Biochemist: The target is the Phage-Barnase-EndoU-ColicinE5/D-RelE like nuclease 3 domain-containing protein from Chloroflexota.

Target sequence: MEAKPRYYVNDLANLTEPHHVLLIGSICPEWVAGIADLTADNLELVLTQPRLQYIRSKADGRIRFLDLALQAVLDPDEVHRNRHPNNAIFYKRLGPRGYLKVVVWLQREKTDRQHSIGDFYPRDAVRVERARGAMLVWRKA

Starting minibinder: MKSIYDKDKGISLTTFLGILEFLGDDENLEKLAEEIAKKFRVNLSPEDLKEVKKVIKELEKELKKR

Structural biologist: All structures and outcomes here are computed predictions, untested by experiment.

Biochemist: Would the M1Q, Y5V variant bind less well than the starting design?

Structural biologist: No, it is predicted to bind far better and becomes the parent. Binder Gln1 rests on target Tyr8, as methionine did. Tyr5 lay against target Leu70, whereas Val5 also reaches Ile24 and Leu74. A compact, branched side chain may suit this hydrophobic patch, though the mutations aren't separated.

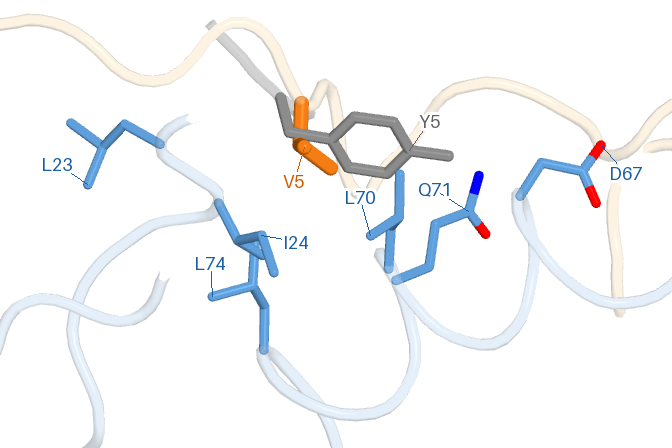
Y5V near target Ile24, Leu70 and Leu74, with the old side chain gray, the new one orange and target residues blue. Only one of the repeated predictions is pictured each time, with dashes for its possible hydrogen bonds; the description keeps to bonds found in a majority of the models.

Biochemist: How does V5P with E21V fare against that parent?

Structural biologist: Far worse, in the prediction. Pro5 loses target Leu74, and binder Ser3 loses its hydrogen bond to the target's Ile24 backbone, perhaps because proline constrains the loop. Uncharged Val21 also gives up glutamate's salt bridge to target Arg64.

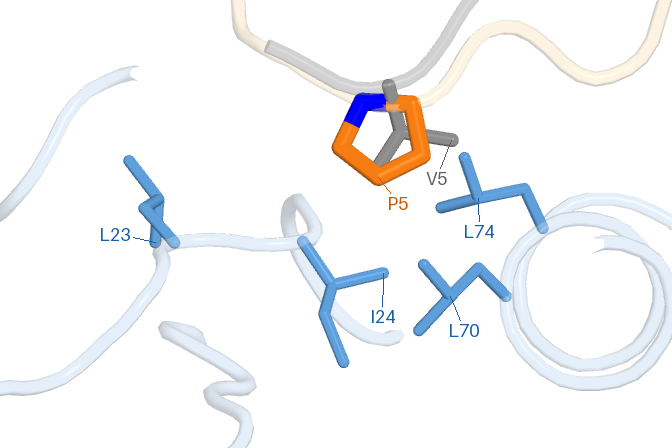
V5P beside target Ile24, Leu70 and Leu74.

Biochemist: Is S12A with F40I neutral for binding?

Structural biologist: No, it is predicted to be very detrimental, with no reliable placement on the target. In the parent, Ser12 hydrogen-bonds to target Asp67, and Phe40 lies against target Leu68 and Lys92. Losing either the hydroxyl or the ring could be responsible.

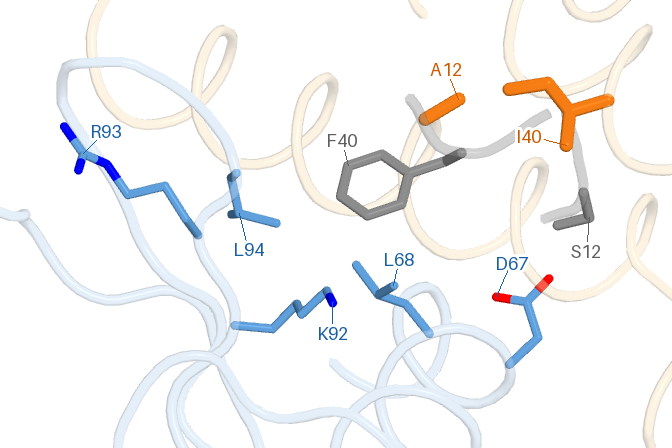
S12A and F40I overlaid on the parent's pose, near target Asp67, Leu68 and Lys92.

Biochemist: Suppose I claim that K7R with K9E makes a better binder. Do you agree?

Structural biologist: I disagree; predicted binding is worse. Arg7 keeps lysine's contact with target Leu74 and adds a hydrogen bond to its backbone. Glu9 retains the backbone hydrogen bond to target Gln71. These contacts don't explain the decline.

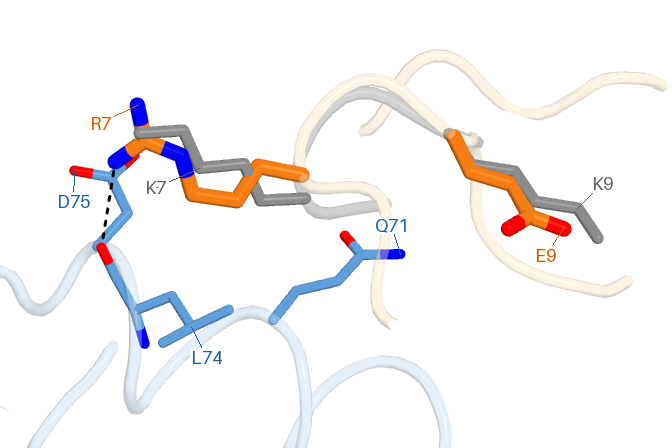
K7R and K9E beside target Gln71, Leu74 and Asp75.

Biochemist: What are V5L and K7N likely to do to binding?

Structural biologist: Likely diminish it greatly, by the prediction. Val5 touched target Ile24, Leu70 and Leu74, and Lys7 touched Leu74, but neither replacement holds a steady contact. Leucine is hydrophobic too, so shape may matter here, although the shorter, polar Asn7 could also be responsible.

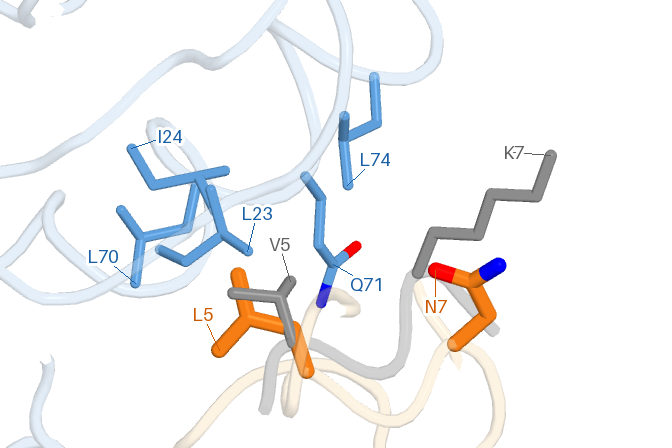
V5L and K7N near target Ile24, Leu70 and Leu74.

Biochemist: Does the I4F, D6L variant show enhanced affinity over the parent?

Structural biologist: No, its predicted affinity is much diminished. Ile4 sat against target Asn10 and Leu22, whereas Phe4 only grazes Leu23. Leu6 reaches target Leu22 and Leu70, where aspartate merely brushed Gln71. But binder Ser3 and Val5 both lose target Ile24, suggesting that the bulkier residues rearrange the loop.

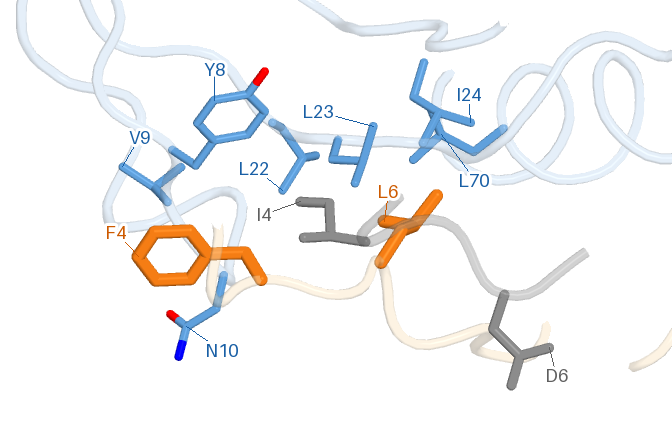
I4F and D6L near target Asn10, Leu22 and Leu70, with the parent overlaid on the new pose.

Biochemist: Would F22I with D25V bind less well than the parent?

Structural biologist: Yes, far less well, as modelled. Phe22 spanned target Pro122, Arg123 and Asp124, while the smaller Ile22 reaches Phe65 and Pro122. Val25 loses aspartate's salt bridge to target Arg97. Binder Asp26 takes over that pairing, so the missing ring may matter more.

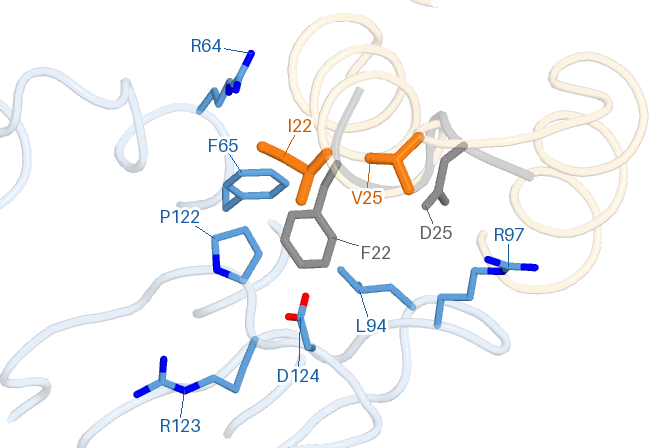
F22I and D25V near target Phe65, Arg97, Pro122 and Arg123.

Biochemist: How does S12D with L32F fare?

Structural biologist: Far worse in the prediction, which finds no convincing bound arrangement. Ser12 hydrogen-bonded to target Asp67, and an aspartate there would plausibly be repelled. Leu32 only skimmed target Pro96, but phenylalanine could disturb the binder's own packing.

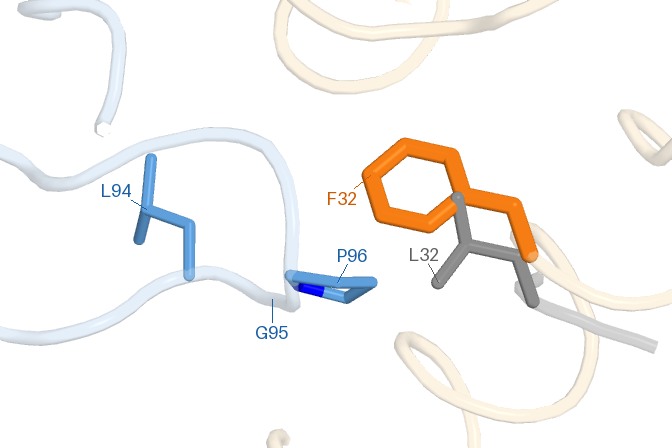
L32F near target Leu94, Gly95 and Pro96.

Biochemist: Is the combination of D6N and I19L neutral?

Structural biologist: No, it is predicted to be strongly detrimental. Asn6 loses a faint contact with target Gln71. Leu19 keeps isoleucine's contacts with target Phe65 and Leu94 and adds Leu68. Elsewhere, binder Leu23 loses target Arg97, but such modest shifts don't readily explain so large a drop.

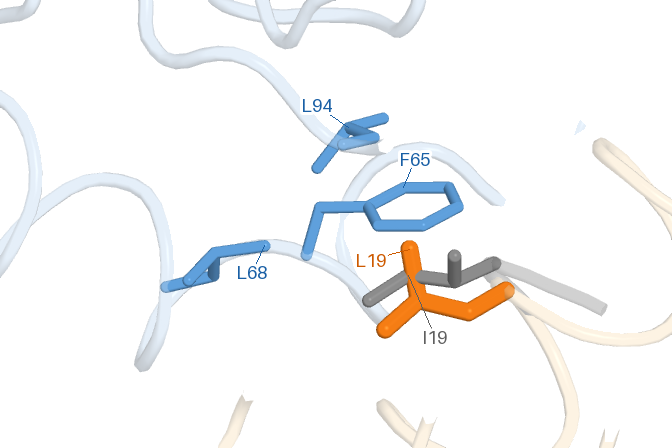
I19L among target Phe65, Leu68 and Leu94.

Biochemist: My claim is that T14A with T15N binds better. Agree or disagree?

Structural biologist: Disagree; it is expected to bind worse. Ala14 still touches target Arg64. Thr15 hydrogen-bonded to the target's Arg64 backbone and to Asp67, whereas Asn15 bonds to the Arg64 and Leu68 backbones and loses Asp67. Threonine's hydroxyl may be the better partner for that carboxylate.

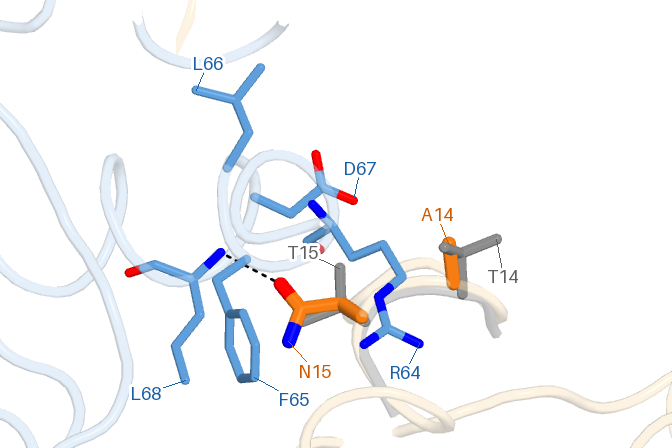
T14A and T15N beside target Arg64, Asp67 and Leu68.

Biochemist: What are G18A and G24S likely to do?

Structural biologist: Likely enhance binding, the prediction says, and this variant becomes the parent. Gly18 hardly reached target Arg64 and Phe65, while Ala18 nestles against both. Its methyl group may fill a small gap and steady the binder's helix. Ser24 brushes target Arg97, where glycine had no steady contact, and could contribute too.

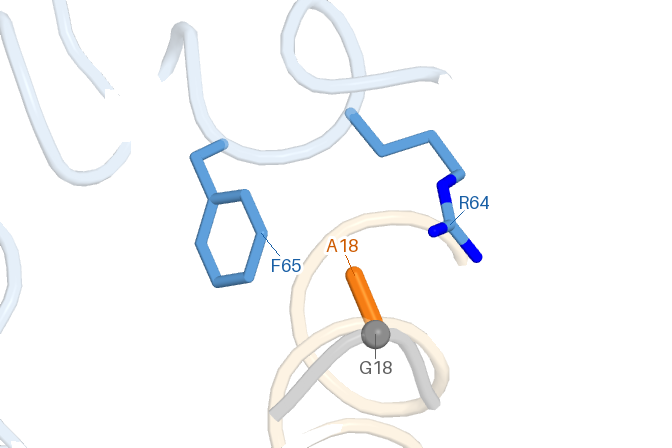
G18A beside target Arg64 and Phe65.

Biochemist: Does K7L with I11L show enhanced affinity over this parent?

Structural biologist: Yes, predicted affinity is enhanced, and both mutations carry forward. Leu7 keeps lysine's contact with target Leu74 and adds Gln71. Leu11 keeps isoleucine's contact with target Leu68 and adds Asp67. Binder Asp6 also gains a backbone hydrogen bond to target Gln71, so the loop seems to sit more snugly along the target helix.

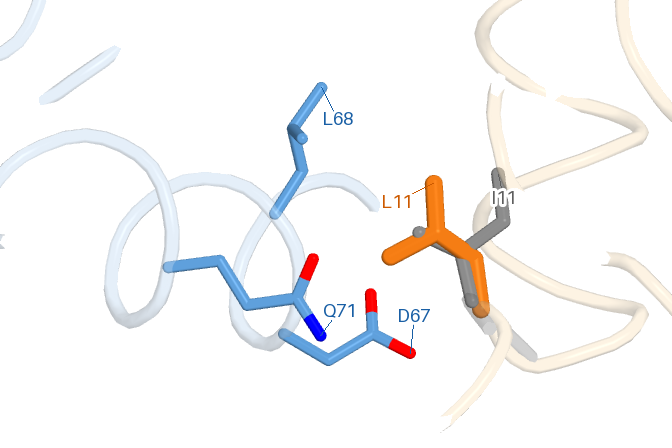
I11L beside target Asp67, Leu68 and Gln71.

Biochemist: Would L7F with L11D bind less well than the new parent?

Structural biologist: Yes, far less well by prediction, and its position on the target is uncertain. Leu11 lay against target Asp67 and Leu68, so aspartate would replace hydrophobic packing with a negative charge beside another. Phe7 might also be too bulky for leucine's place by target Gln71 and Leu74.

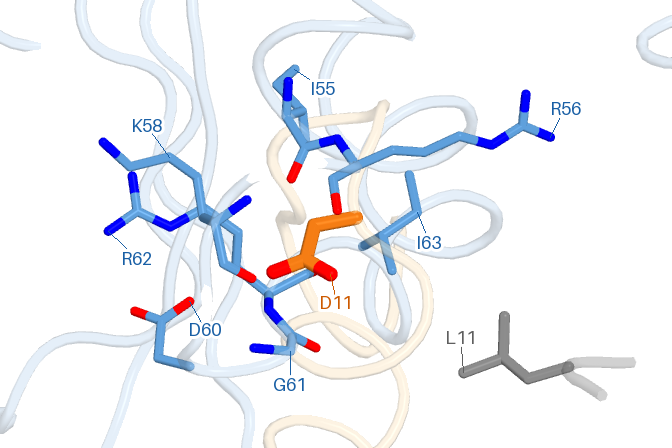
L11D overlaid on the parent's pose, with target Ile55, Arg56, Lys58 and Arg62 drawn.

Biochemist: How does L11K with F22Y fare?

Structural biologist: Far worse, as computed. Lys11 keeps target Leu68 and trades Asp67 for a hydrogen bond to Gln71. Tyr22 keeps target Pro122 and Arg123 and hydrogen-bonds to Asp124, but loses phenylalanine's Leu94 contact and backbone bond to Arg97. The new polar bonds apparently don't make up for what is lost.

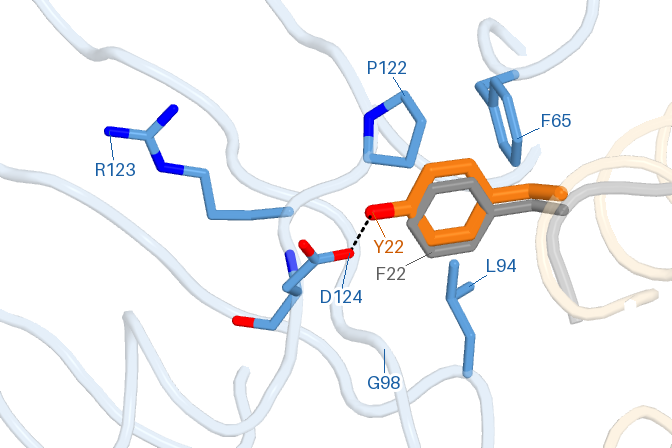
F22Y near target Leu94, Pro122, Arg123 and Asp124.

Biochemist: Is V5P with F22A neutral for binding?

Structural biologist: No, it is predicted to be highly detrimental, and the binder shifts on the target. Pro5 leaves valine's hydrophobic patch and only grazes target Asn10, while binder Ser3 and Ile4 lose their hydrogen bonds to the target backbone. Ala22 retains just Pro122 of the ring's partners. Two anchors seem to weaken at once.

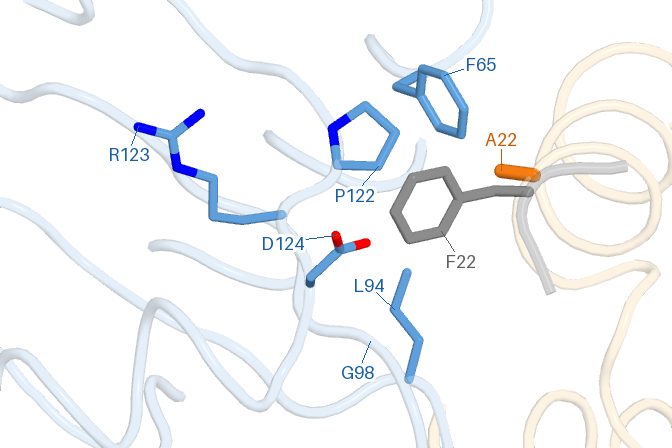
F22A near target Leu94, Pro122 and Arg123.

Biochemist: I claim that E21W with K39Y is a better binder. Do you agree?

Structural biologist: I disagree; it is predicted to bind far worse, in an altered position. Trp21 loses the salt bridge to target Arg64, and Tyr39 loses lysine's light touch on target Arg93 and Leu94. Neither ring finds a steady partner, so an ion pair goes with nothing to replace it.

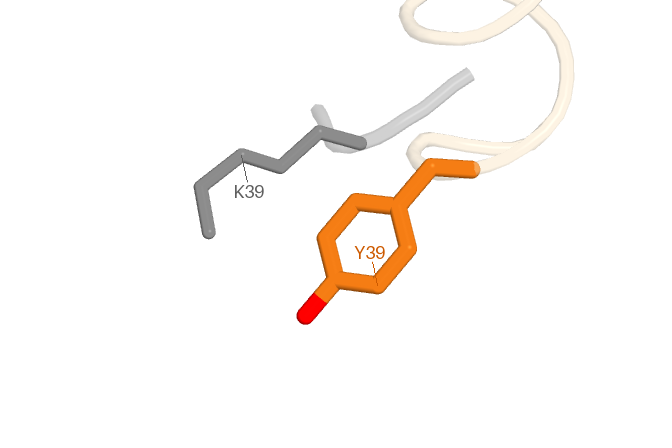
K39Y with the parent overlaid on the new pose, and no target residue close enough to draw.

Biochemist: Which design comes out best overall?

Structural biologist: The parent carrying M1Q, Y5V, K7L, I11L, G18A and G24S. It has a confidently modelled interface and is predicted to bind far better than the starting design.

Final sequence: QKSIVDLDKGLSLTTFLAILEFLSDDENLEKLAEEIAKKFRVNLSPEDLKEVKKVIKELEKELKKR

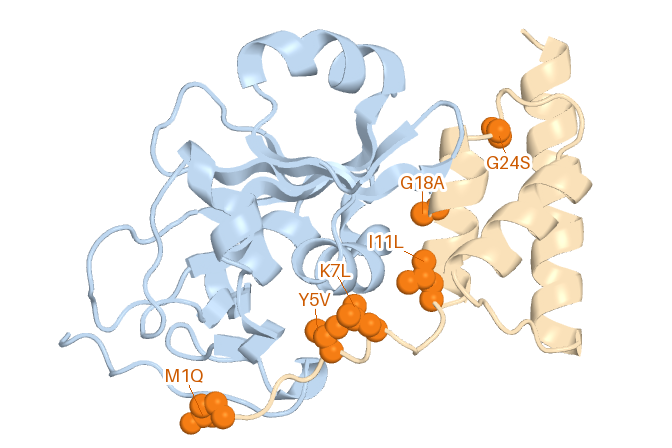
The whole final complex, with the target pale blue, the binder pale orange and side chains that differ from the start as orange spheres.

Biochemist: What does this target want from a binder?

Structural biologist: Every step pairs two mutations, so individual preferences are inferences. In the binder's opening loop, the predictions favor closely fitting aliphatic side chains: Ile4 on target Leu22, Val5 among Ile24, Leu70 and Leu74, Leu7 on Leu74, and Leu11 on Leu68. Binder Ser3 and Ile4 secure that loop with hydrogen bonds to the target backbone.

On the polar side, they favor small hydroxyl residues, binder Ser12 and Thr15, facing target Asp67, and an acidic Glu21 opposite target Arg64. Binder Ala18 fits against target Arg64 and Phe65, while Ile19, Phe22, Leu23 and Phe40 gather around target Leu94, with the Phe22 ring extending to Pro122 and Arg123.

The predictions argue against proline at binder position 5, charge at 11, an acid at 12, losing the acid at 21, and swapping Phe22 for a smaller or more polar residue. Extra bulk or a new hydrogen bond appears to be a poor trade when it displaces this packing.